# A nanobody against PrtN

The surface this nanobody covers is a loop and the helices beside it on PrtN, a pyocin activator protein from Acinetobacter. The loop offers exposed backbone groups, and the helices mix acidic and hydrophobic side chains. The structures and binding effects here, however plausible, are computed and have not been measured.

Target sequence: MLTDLTTSDYLFLKYRSVHIKLEDVVKEYYPNLNKENMLTRARQQRFPFTCFRIDESQKGAFFVNLHELAEVIDDIYRIQYSIFQNKVQKAIKAS

Starting nanobody: QVQLQESGGGLVQPGGSLRLSCAASGTDLRDTKTGWYRQAPGKERELVASISKFDIINYAESVEGRFTISRDNVKNTLYLQMNSLKPEDTAMYYCRDGLTGSWGQGTQVTVSS

Predicted complex (target, then binder):
Amino acid sequence: MLTDLTTSDYLFLKYRSVHIKLEDVVKEYYPNLNKENMLTRARQQRFPFTCFRIDESQKGAFFVNLHELAEVIDDIYRIQYSIFQNKVQKAIKAS
Amino acid sequence: QVQLQESGGGLVQPGGSLRLSCAASGTDLRDTKTGWYRQAPGKERELVASISKFDIINYAESVEGRFTISRDNVKNTLYLQMNSLKPEDTAMYYCRDGLTGSWGQGTQVTVSS
């Protein structure tokens, strides 16, 4: 019964960690975000996922939890799909 | 459509307390990372406190120990209890839905002697 991969399973296969460096997440999902703006957004907790440091220093790297990231990705998809479906239904009724 | 309505701001003396509320509609606060931000005149909007869907809380250093963020899932409302208020806490306070990036209209807090 392990024939289906969840988003968490896929992310683990890709990143091989339960806590992923924020830089790696941003490189993939926010490719136009430069490092300075990434760090500012992380410090301001303006990502949809929690950014935290393991090293207490202000120079420590930020990390993201794999399971929270997976839920955020799935939540974004569900929201965008609902918006898309509403546009399709309106277009069908207008035709 | 996500709508966020802040309330509870006002004029208060230093050392006083206020409780801000953010009523949400079009989103369930249990399902989103949310937070309070503030913007003083001439300054950038800055984090005050955030709470994730897993109840992970972050405070700005300048307010830690004085402010408390909380969420009422029955009322779908985010709160900020502000104690020991200082003049530097004077700002417009906004709540934010972290998943959509939506902002409320803000509530003014003024701390003056």
């Amino acid at each position: 019964m392990l024939t289906d991969l969840t988003t968490s399973d896929y992310l683990f296969l890709k990143y091989r960690s339960v806590h992923i460096k924020l830089e790696d997440v941003v490189k993939e999902y926010y490719p136009n975000l430069n490092k300075e703006n990434m760090l500012t957004r992380a410090r301001q907790q303006r990502f949809p996922f929690t950014c935290f440091r393991i090293d207490e220093s202000q120079k420590g790297a930020f990390f993201v939890n794999l399971h929270e990231l997976a839920e955020v990705i799935d939540d974004i998809y569900r929201i965008q799909y609902s918006i898309f479906q509403n546009k399709v239904q309106k277009a069908i009724k207008a035709s | 459509q996500v709508q966020l309505q802040e309330s509870g701001g006002g004029l208060v003396q230093p050392g006083g307390s206020l409780r801000l509320s953010c009523a949400a509609s079009g989103t369930d606060l249990r399902d989103t990372k949310t937070g309070w931000y503030r913007q003083a005149p001439g300054k950038e909007r800055e984090l005050v406190a955030s709470i994730s869907k897993f109840d992970i809380i972050n405070y700005a250093e300048s307010v830690e120990g004085r402010f408390t963020i909380s969420r009422d899932n029955v009322k779908n409302t985010l709160y900020l209890q502000m104690n020991s208020l200082k003049p530097e806490d004077t700002a417009m306070y906004y709540c934010r839905d972290g998943l959509t990036g939506s902002w409320g209209q803000g509530t003014q807090v003024t701390v003056s002697s």

Numbering runs sequentially along each chain, without an antibody scheme. Each round edits the template, the best nanobody so far.

## The target's loop and acidic helix

True or false: S52A, I56V and R96Y would favor binding. False; predicted binding falls steeply, and no reliable pose emerges. The template's S52 and I56, in CDR2, only graze the target, whereas R96 in CDR3 hydrogen-bonds to the backbone of target R46. Losing that bond is a plausible cause, though the edits are not tested separately.

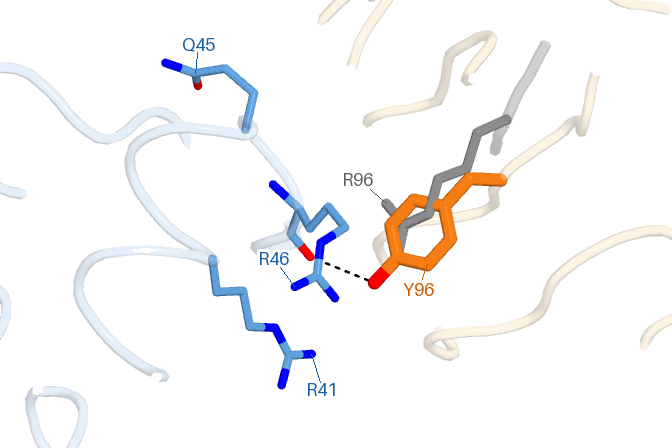
R96Y near target R41, Q45 and R46, with the old side chain gray, the new one orange and target residues blue. In every panel, a dashed line is a polar contact in that particular model; the text counts only contacts that most of the models share.

What do K33L, F54H and N58Q do to affinity? They reduce it, by prediction. In CDR1, K33 donates hydrogen bonds to the backbone of target Q45, F47 and F49, which leucine's side chain cannot do. New bonds from binder H54 to target E71 and binder Q58 to target Q45 apparently fail to compensate.

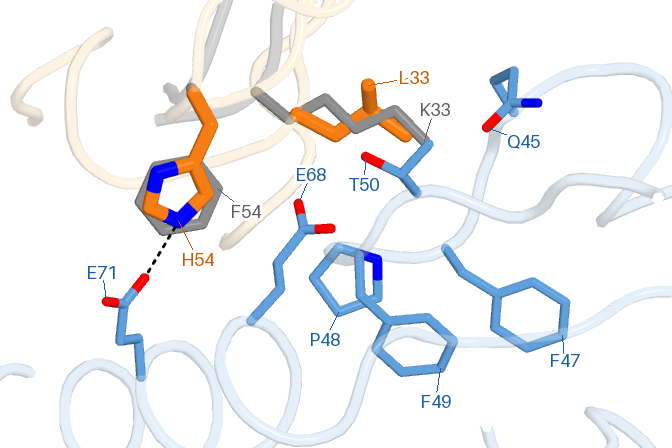
K33L and F54H beside target Q45, F47 to T50, E68 and E71.

Should we expect F54R, R96K and L99I to leave binding intact? No, the prediction worsens. Binder R54 trades packing for a salt bridge with target E71, and I99 shifts from target D75 toward I76. Binder K96 keeps the backbone bond to target R46 but exchanges packing for a close approach of like charges, a possible cost.

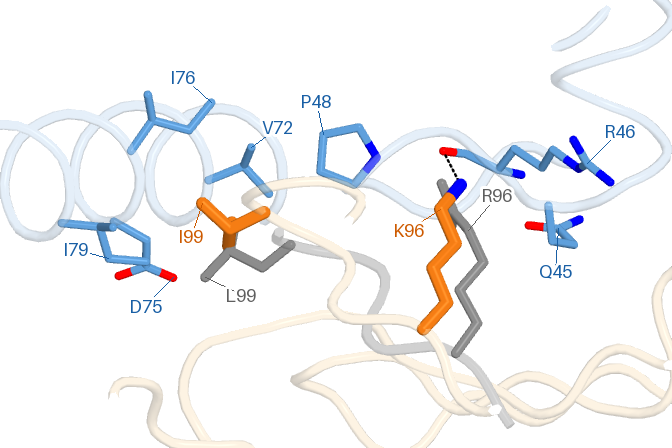
L99I and R96K near target R46, D75, I76 and I79.

True or false: K33H and K53R would help binding. True, as modelled, and both enter the template. Histidine keeps the backbone bonds to target F47 and F49 and adds packing on T50, though the bonds to Q45 go. In CDR2, arginine keeps the salt bridge to target D75 and swaps the one to E71 for packing on E71 and V72. Either edit may help by combining polar bonding with broader contact.

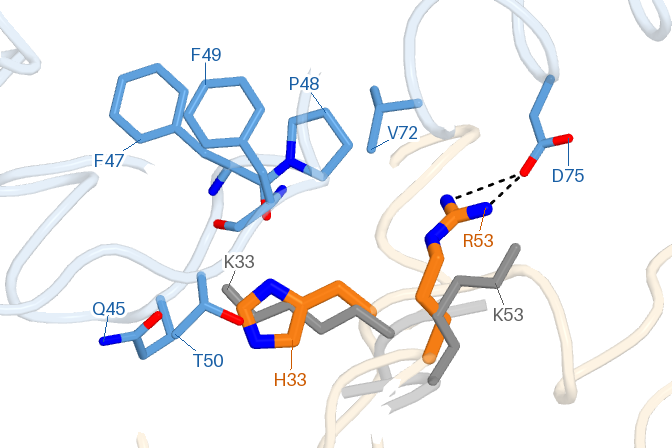
K33H and K53R among target Q45, F47 to T50, V72 and D75.

And R53V, F54M and L99A: what happens to affinity? It is predicted to drop sharply. The pose is uncertain, but valine cannot form a salt bridge to target D75, methionine removes the ring lying on target H67 and E68, and alanine offers little to target I79.

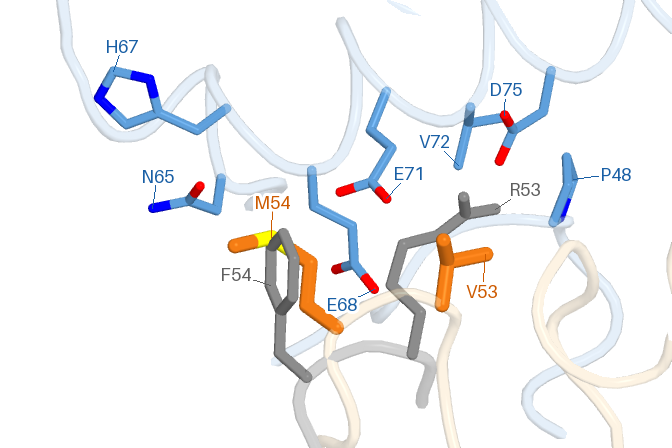
R53V and F54M near target H67, E68, E71 and D75.

Would H33Y, R53L and R96E preserve binding or change it? They change the prediction much for the worse, leaving no dependable pose. Leucine removes the charge facing target D75, glutamate cannot donate a bond to the backbone of target R46, and tyrosine may crowd the loop.

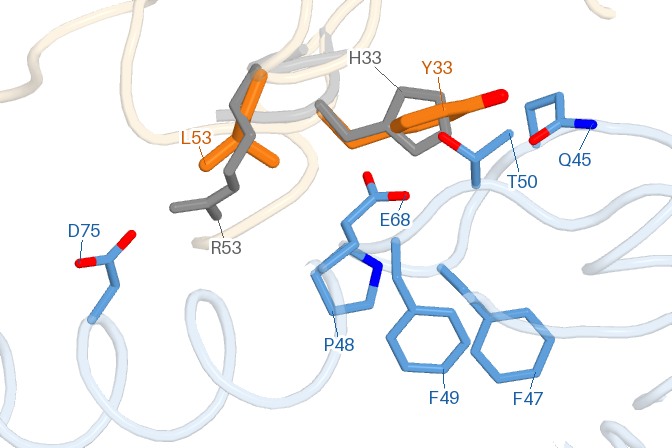
H33Y and R53L, laid onto the template's pose, near target F47, F49 and D75.

## Where CDR2 and its neighbors meet the target

True or false: S50N, S52H and N58Q would favor binding. False; computed binding is far poorer, with no settled pose. The template's S50 and N58 rest against target Q45, and S52 brushes target T50 and E68. Every replacement is larger, so crowding is possible.

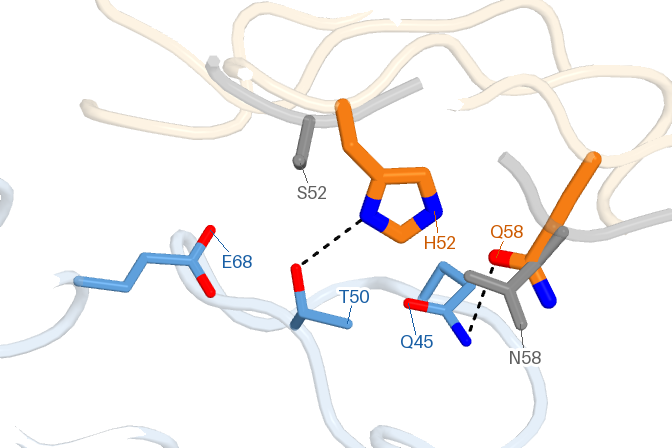
S52H and N58Q near target Q45, T50 and E68.

How does affinity respond to S52A, R53K and F54I? Predicted affinity falls a long way. Binder A52 makes the same faint contacts as serine. Lysine still pairs with target D75 but loses arginine's packing, isoleucine finds no steady partner, and binder H33 loses its packing on target P48 and F49. The salt bridge alone appears insufficient.

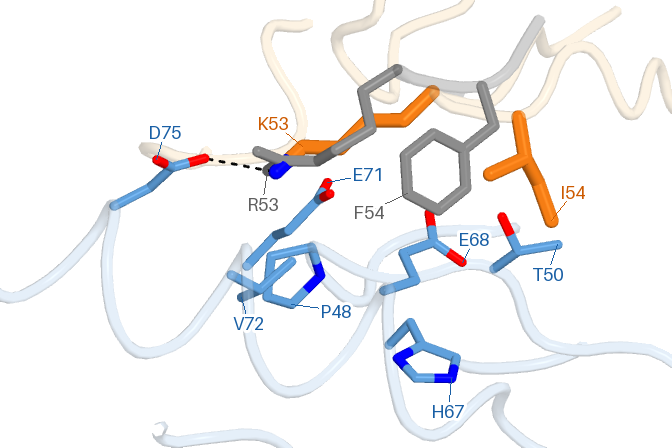
R53K and F54I near target H67, E68, V72 and D75.

Should binding survive R53G, N58L and G98Q? It is predicted to suffer badly, and the pose is unresolved. Glycine removes the side chain facing target D75, leucine puts hydrocarbon against polar target Q45, and glutamine adds bulk in CDR3 near target P48.

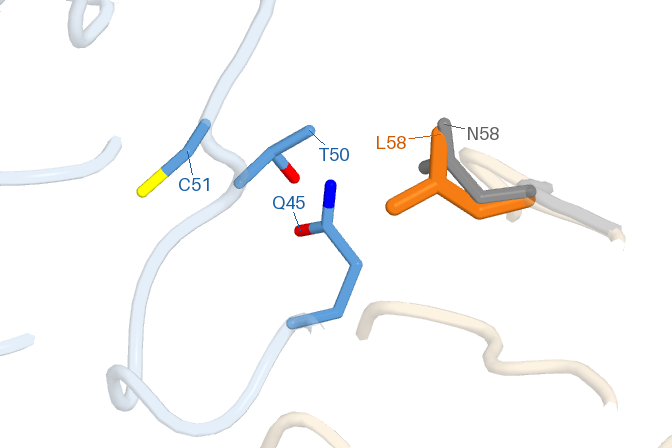
N58L, laid onto the template's pose, near target Q45, T50 and C51.

True or false: F54Y, N58D and G98L would improve binding. False; the prediction is much worse and gives no trustworthy pose. The edits add a hydroxyl near target H67 and E68, a charge beside Q45, and bulk near P48. Which matters most is unclear.

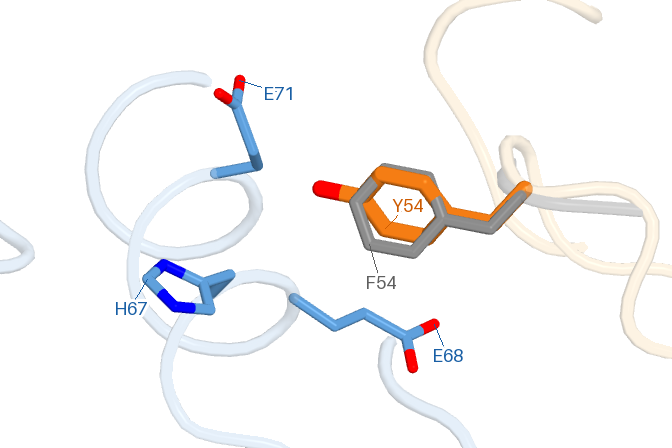
F54Y, laid onto the template's pose, beside target H67, E68 and E71.

What do D31H, S50N and R53S do to affinity? They greatly reduce it in the model. Binder H31, in CDR1, only skims target D75, as aspartate does, and N50 still rests on target Q45. Serine loses the salt bridge and packing at position 53, while binder H33 trades its bonds to the target backbone for one to Q45. Both helix and loop seem less firmly held.

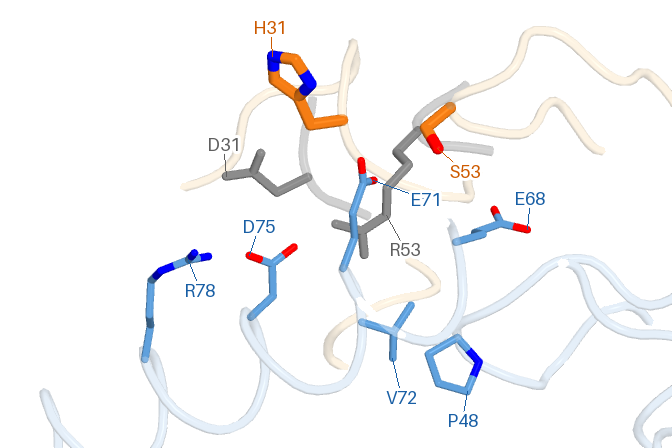
R53S and D31H near target E68, E71, D75 and R78.

Do D31Y, F54Y and G98L leave binding as it is? No, it is predicted to be far weaker. The edits add bulk near target D75, E68 and P48 respectively, but without a credible pose the contacts cannot explain the loss.

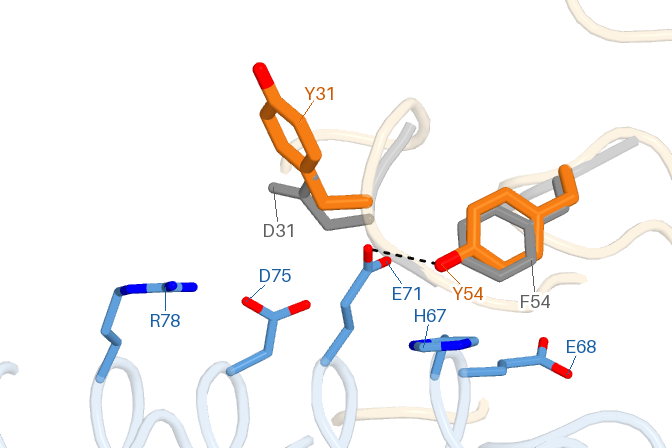
F54Y and D31Y near target H67, E68, D75 and R78.

## CDR3 and the edges of the site

True or false: D28I, S52G and G98N would favor binding. True, by prediction, and the template takes all of them. Binder position 28 has no steady contact before or after, and position 52 remains marginal. Asparagine adds a hydrogen bond to the backbone of target Q45, where glycine only brushes P48, and binder R53 gains packing on target E68. The new bond is a likely contributor, though it is not isolated.

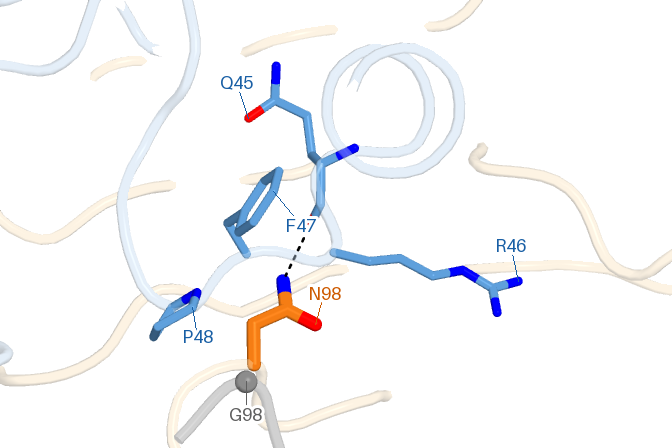
G98N beside target Q45, R46, F47 and P48.

What becomes of affinity with R53Q, F54Y and N98H? Its predicted value plunges, and no clear pose remains. Glutamine lacks the charge to pair with target D75, tyrosine alters the ring against target H67, and histidine may not reproduce asparagine's bond to the loop.

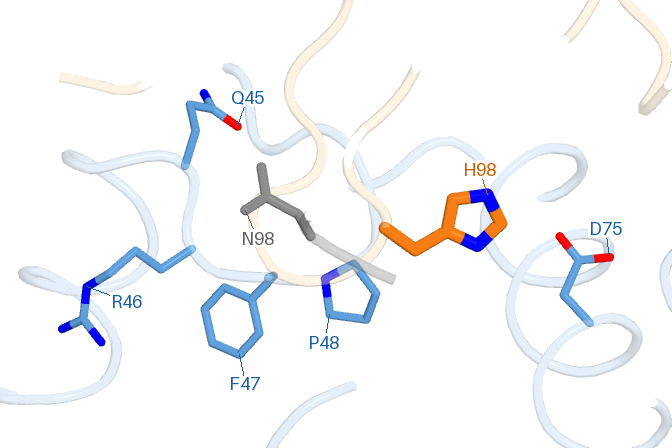
N98H near target Q45, R46 and P48.

Should we expect H33M, G52H and L99H to change binding? Yes, much for the worse as computed, with the pose in doubt. Methionine's side chain cannot donate a bond to the backbone of target F47. The histidines bring bulk near target T50 and polarity against target I79.

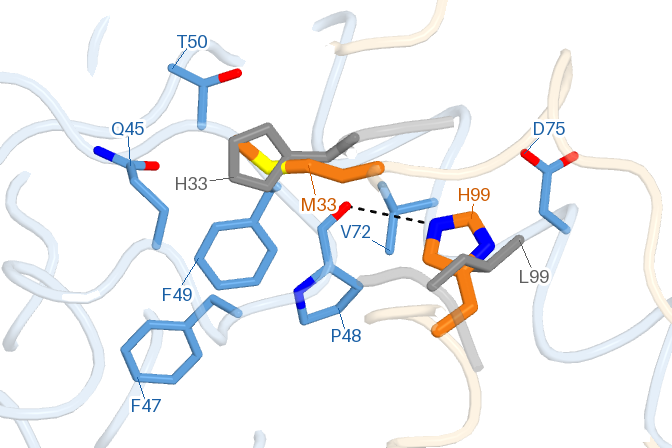
H33M and L99H near target F47, P48, F49 and D75.

True or false: I56V, N58D and L99E would strengthen binding. False; it is predicted to weaken greatly, with no firm pose. Valine shortens the side chain on target T50, and aspartate puts a charge beside target Q45. Glutamate probably suits neither acidic D75 nor hydrophobic I79, leucine's partners on the target.

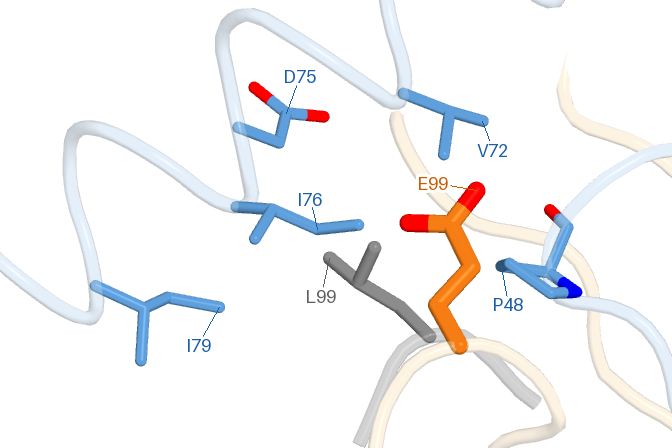
L99E, laid onto the template's pose, near target D75, I76 and I79.

What do F54M and N98P do to affinity? They lower it heavily, in prediction. Methionine loses the ring's packing on target H67 and E68, and proline loses the bond to the backbone of target Q45. Binder I56 and N58 also lose their packing, suggesting that CDR2 loosens more widely.

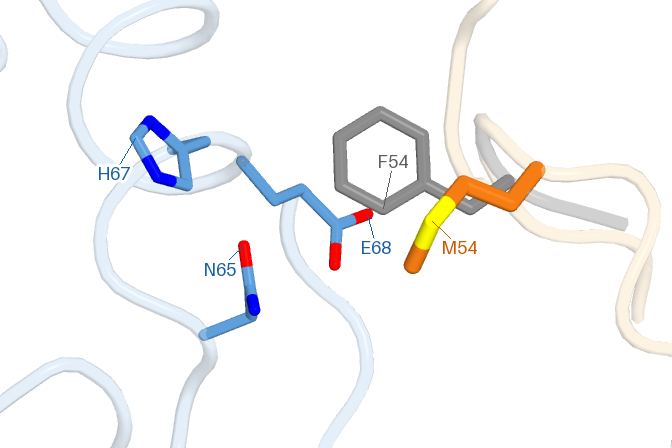
F54M near target N65, H67 and E68.

Would binding hold with F54I, R96T and L99W? No, the prediction is far worse. Tryptophan extends leucine's contacts to target P48 and I76, and isoleucine moves to target N65. However, threonine scarcely reaches target R46, and framework R45 of the binder loses its backbone bond to that residue. Extra packing seems not to repay a weaker hold on the loop.

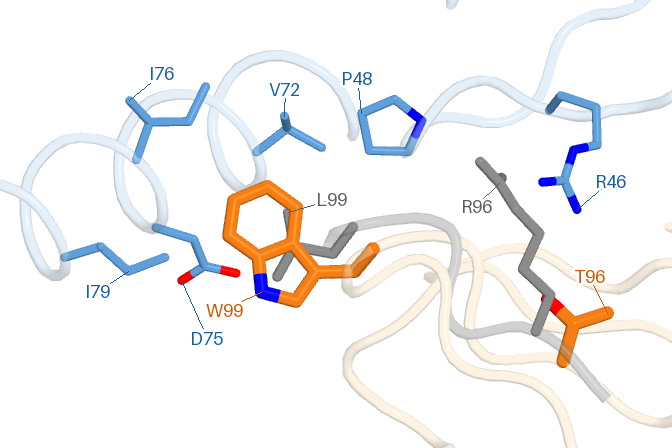
L99W and R96T near target R46, P48, I76 and I79.

True or false: D31R, T32S and D55G would favor binding. True; the prediction improves, and these edits join the template. Binder positions 32 and 55 have no steady contacts before or after. Arginine turns a glancing contact with target D75 into a salt bridge, despite lying near the like-charged target R78. That bridge and the removal of acids near an acidic helix may both help.

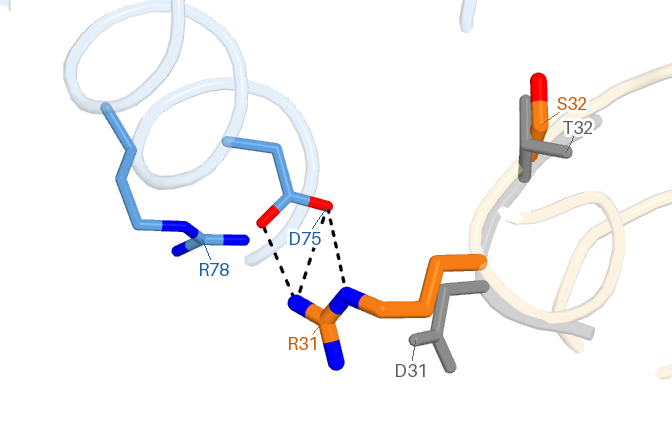
D31R and T32S near target D75 and R78.

## The whole interface

The best design carries D28I, D31R, T32S, K33H, S52G, K53R, D55G and G98N. Its modelled interface is confident, and its predicted binding is far better than the starting nanobody's.

Final sequence: QVQLQESGGGLVQPGGSLRLSCAASGTILRRSHTGWYRQAPGKERELVASIGRFGIINYAESVEGRFTISRDNVKNTLYLQMNSLKPEDTAMYYCRDNLTGSWGQGTQVTVSS

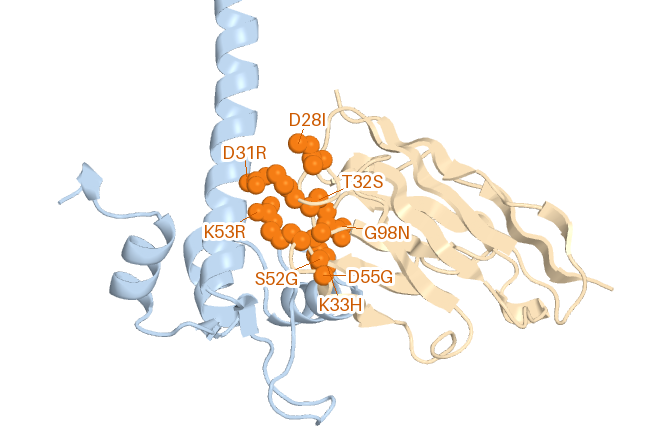
The final complex, with the target pale blue, the binder pale orange and the changed side chains as orange spheres.

So what does this target want? Along its loop, the predictions favor hydrogen-bond donors that reach the backbone: binder H33 to target F47 and F49, R96 to target R46, and N98 to target Q45. The binder's unedited framework residues Y37, R45, L47 and W103 support this region.

Against the acidic helix, they favor arginine at binder positions 31 and 53, both paired with target D75. They also favor keeping the binder's aromatic F54 on target H67, E68 and E71, and its hydrophobic L99 on target D75 and I79.

Because edits come in groups, each preference is an inference. The predictions argue against an uncharged residue at binder position 53, bulk at 52, acids at 58, 96 or 99, and giving up bonds to the loop for packing elsewhere.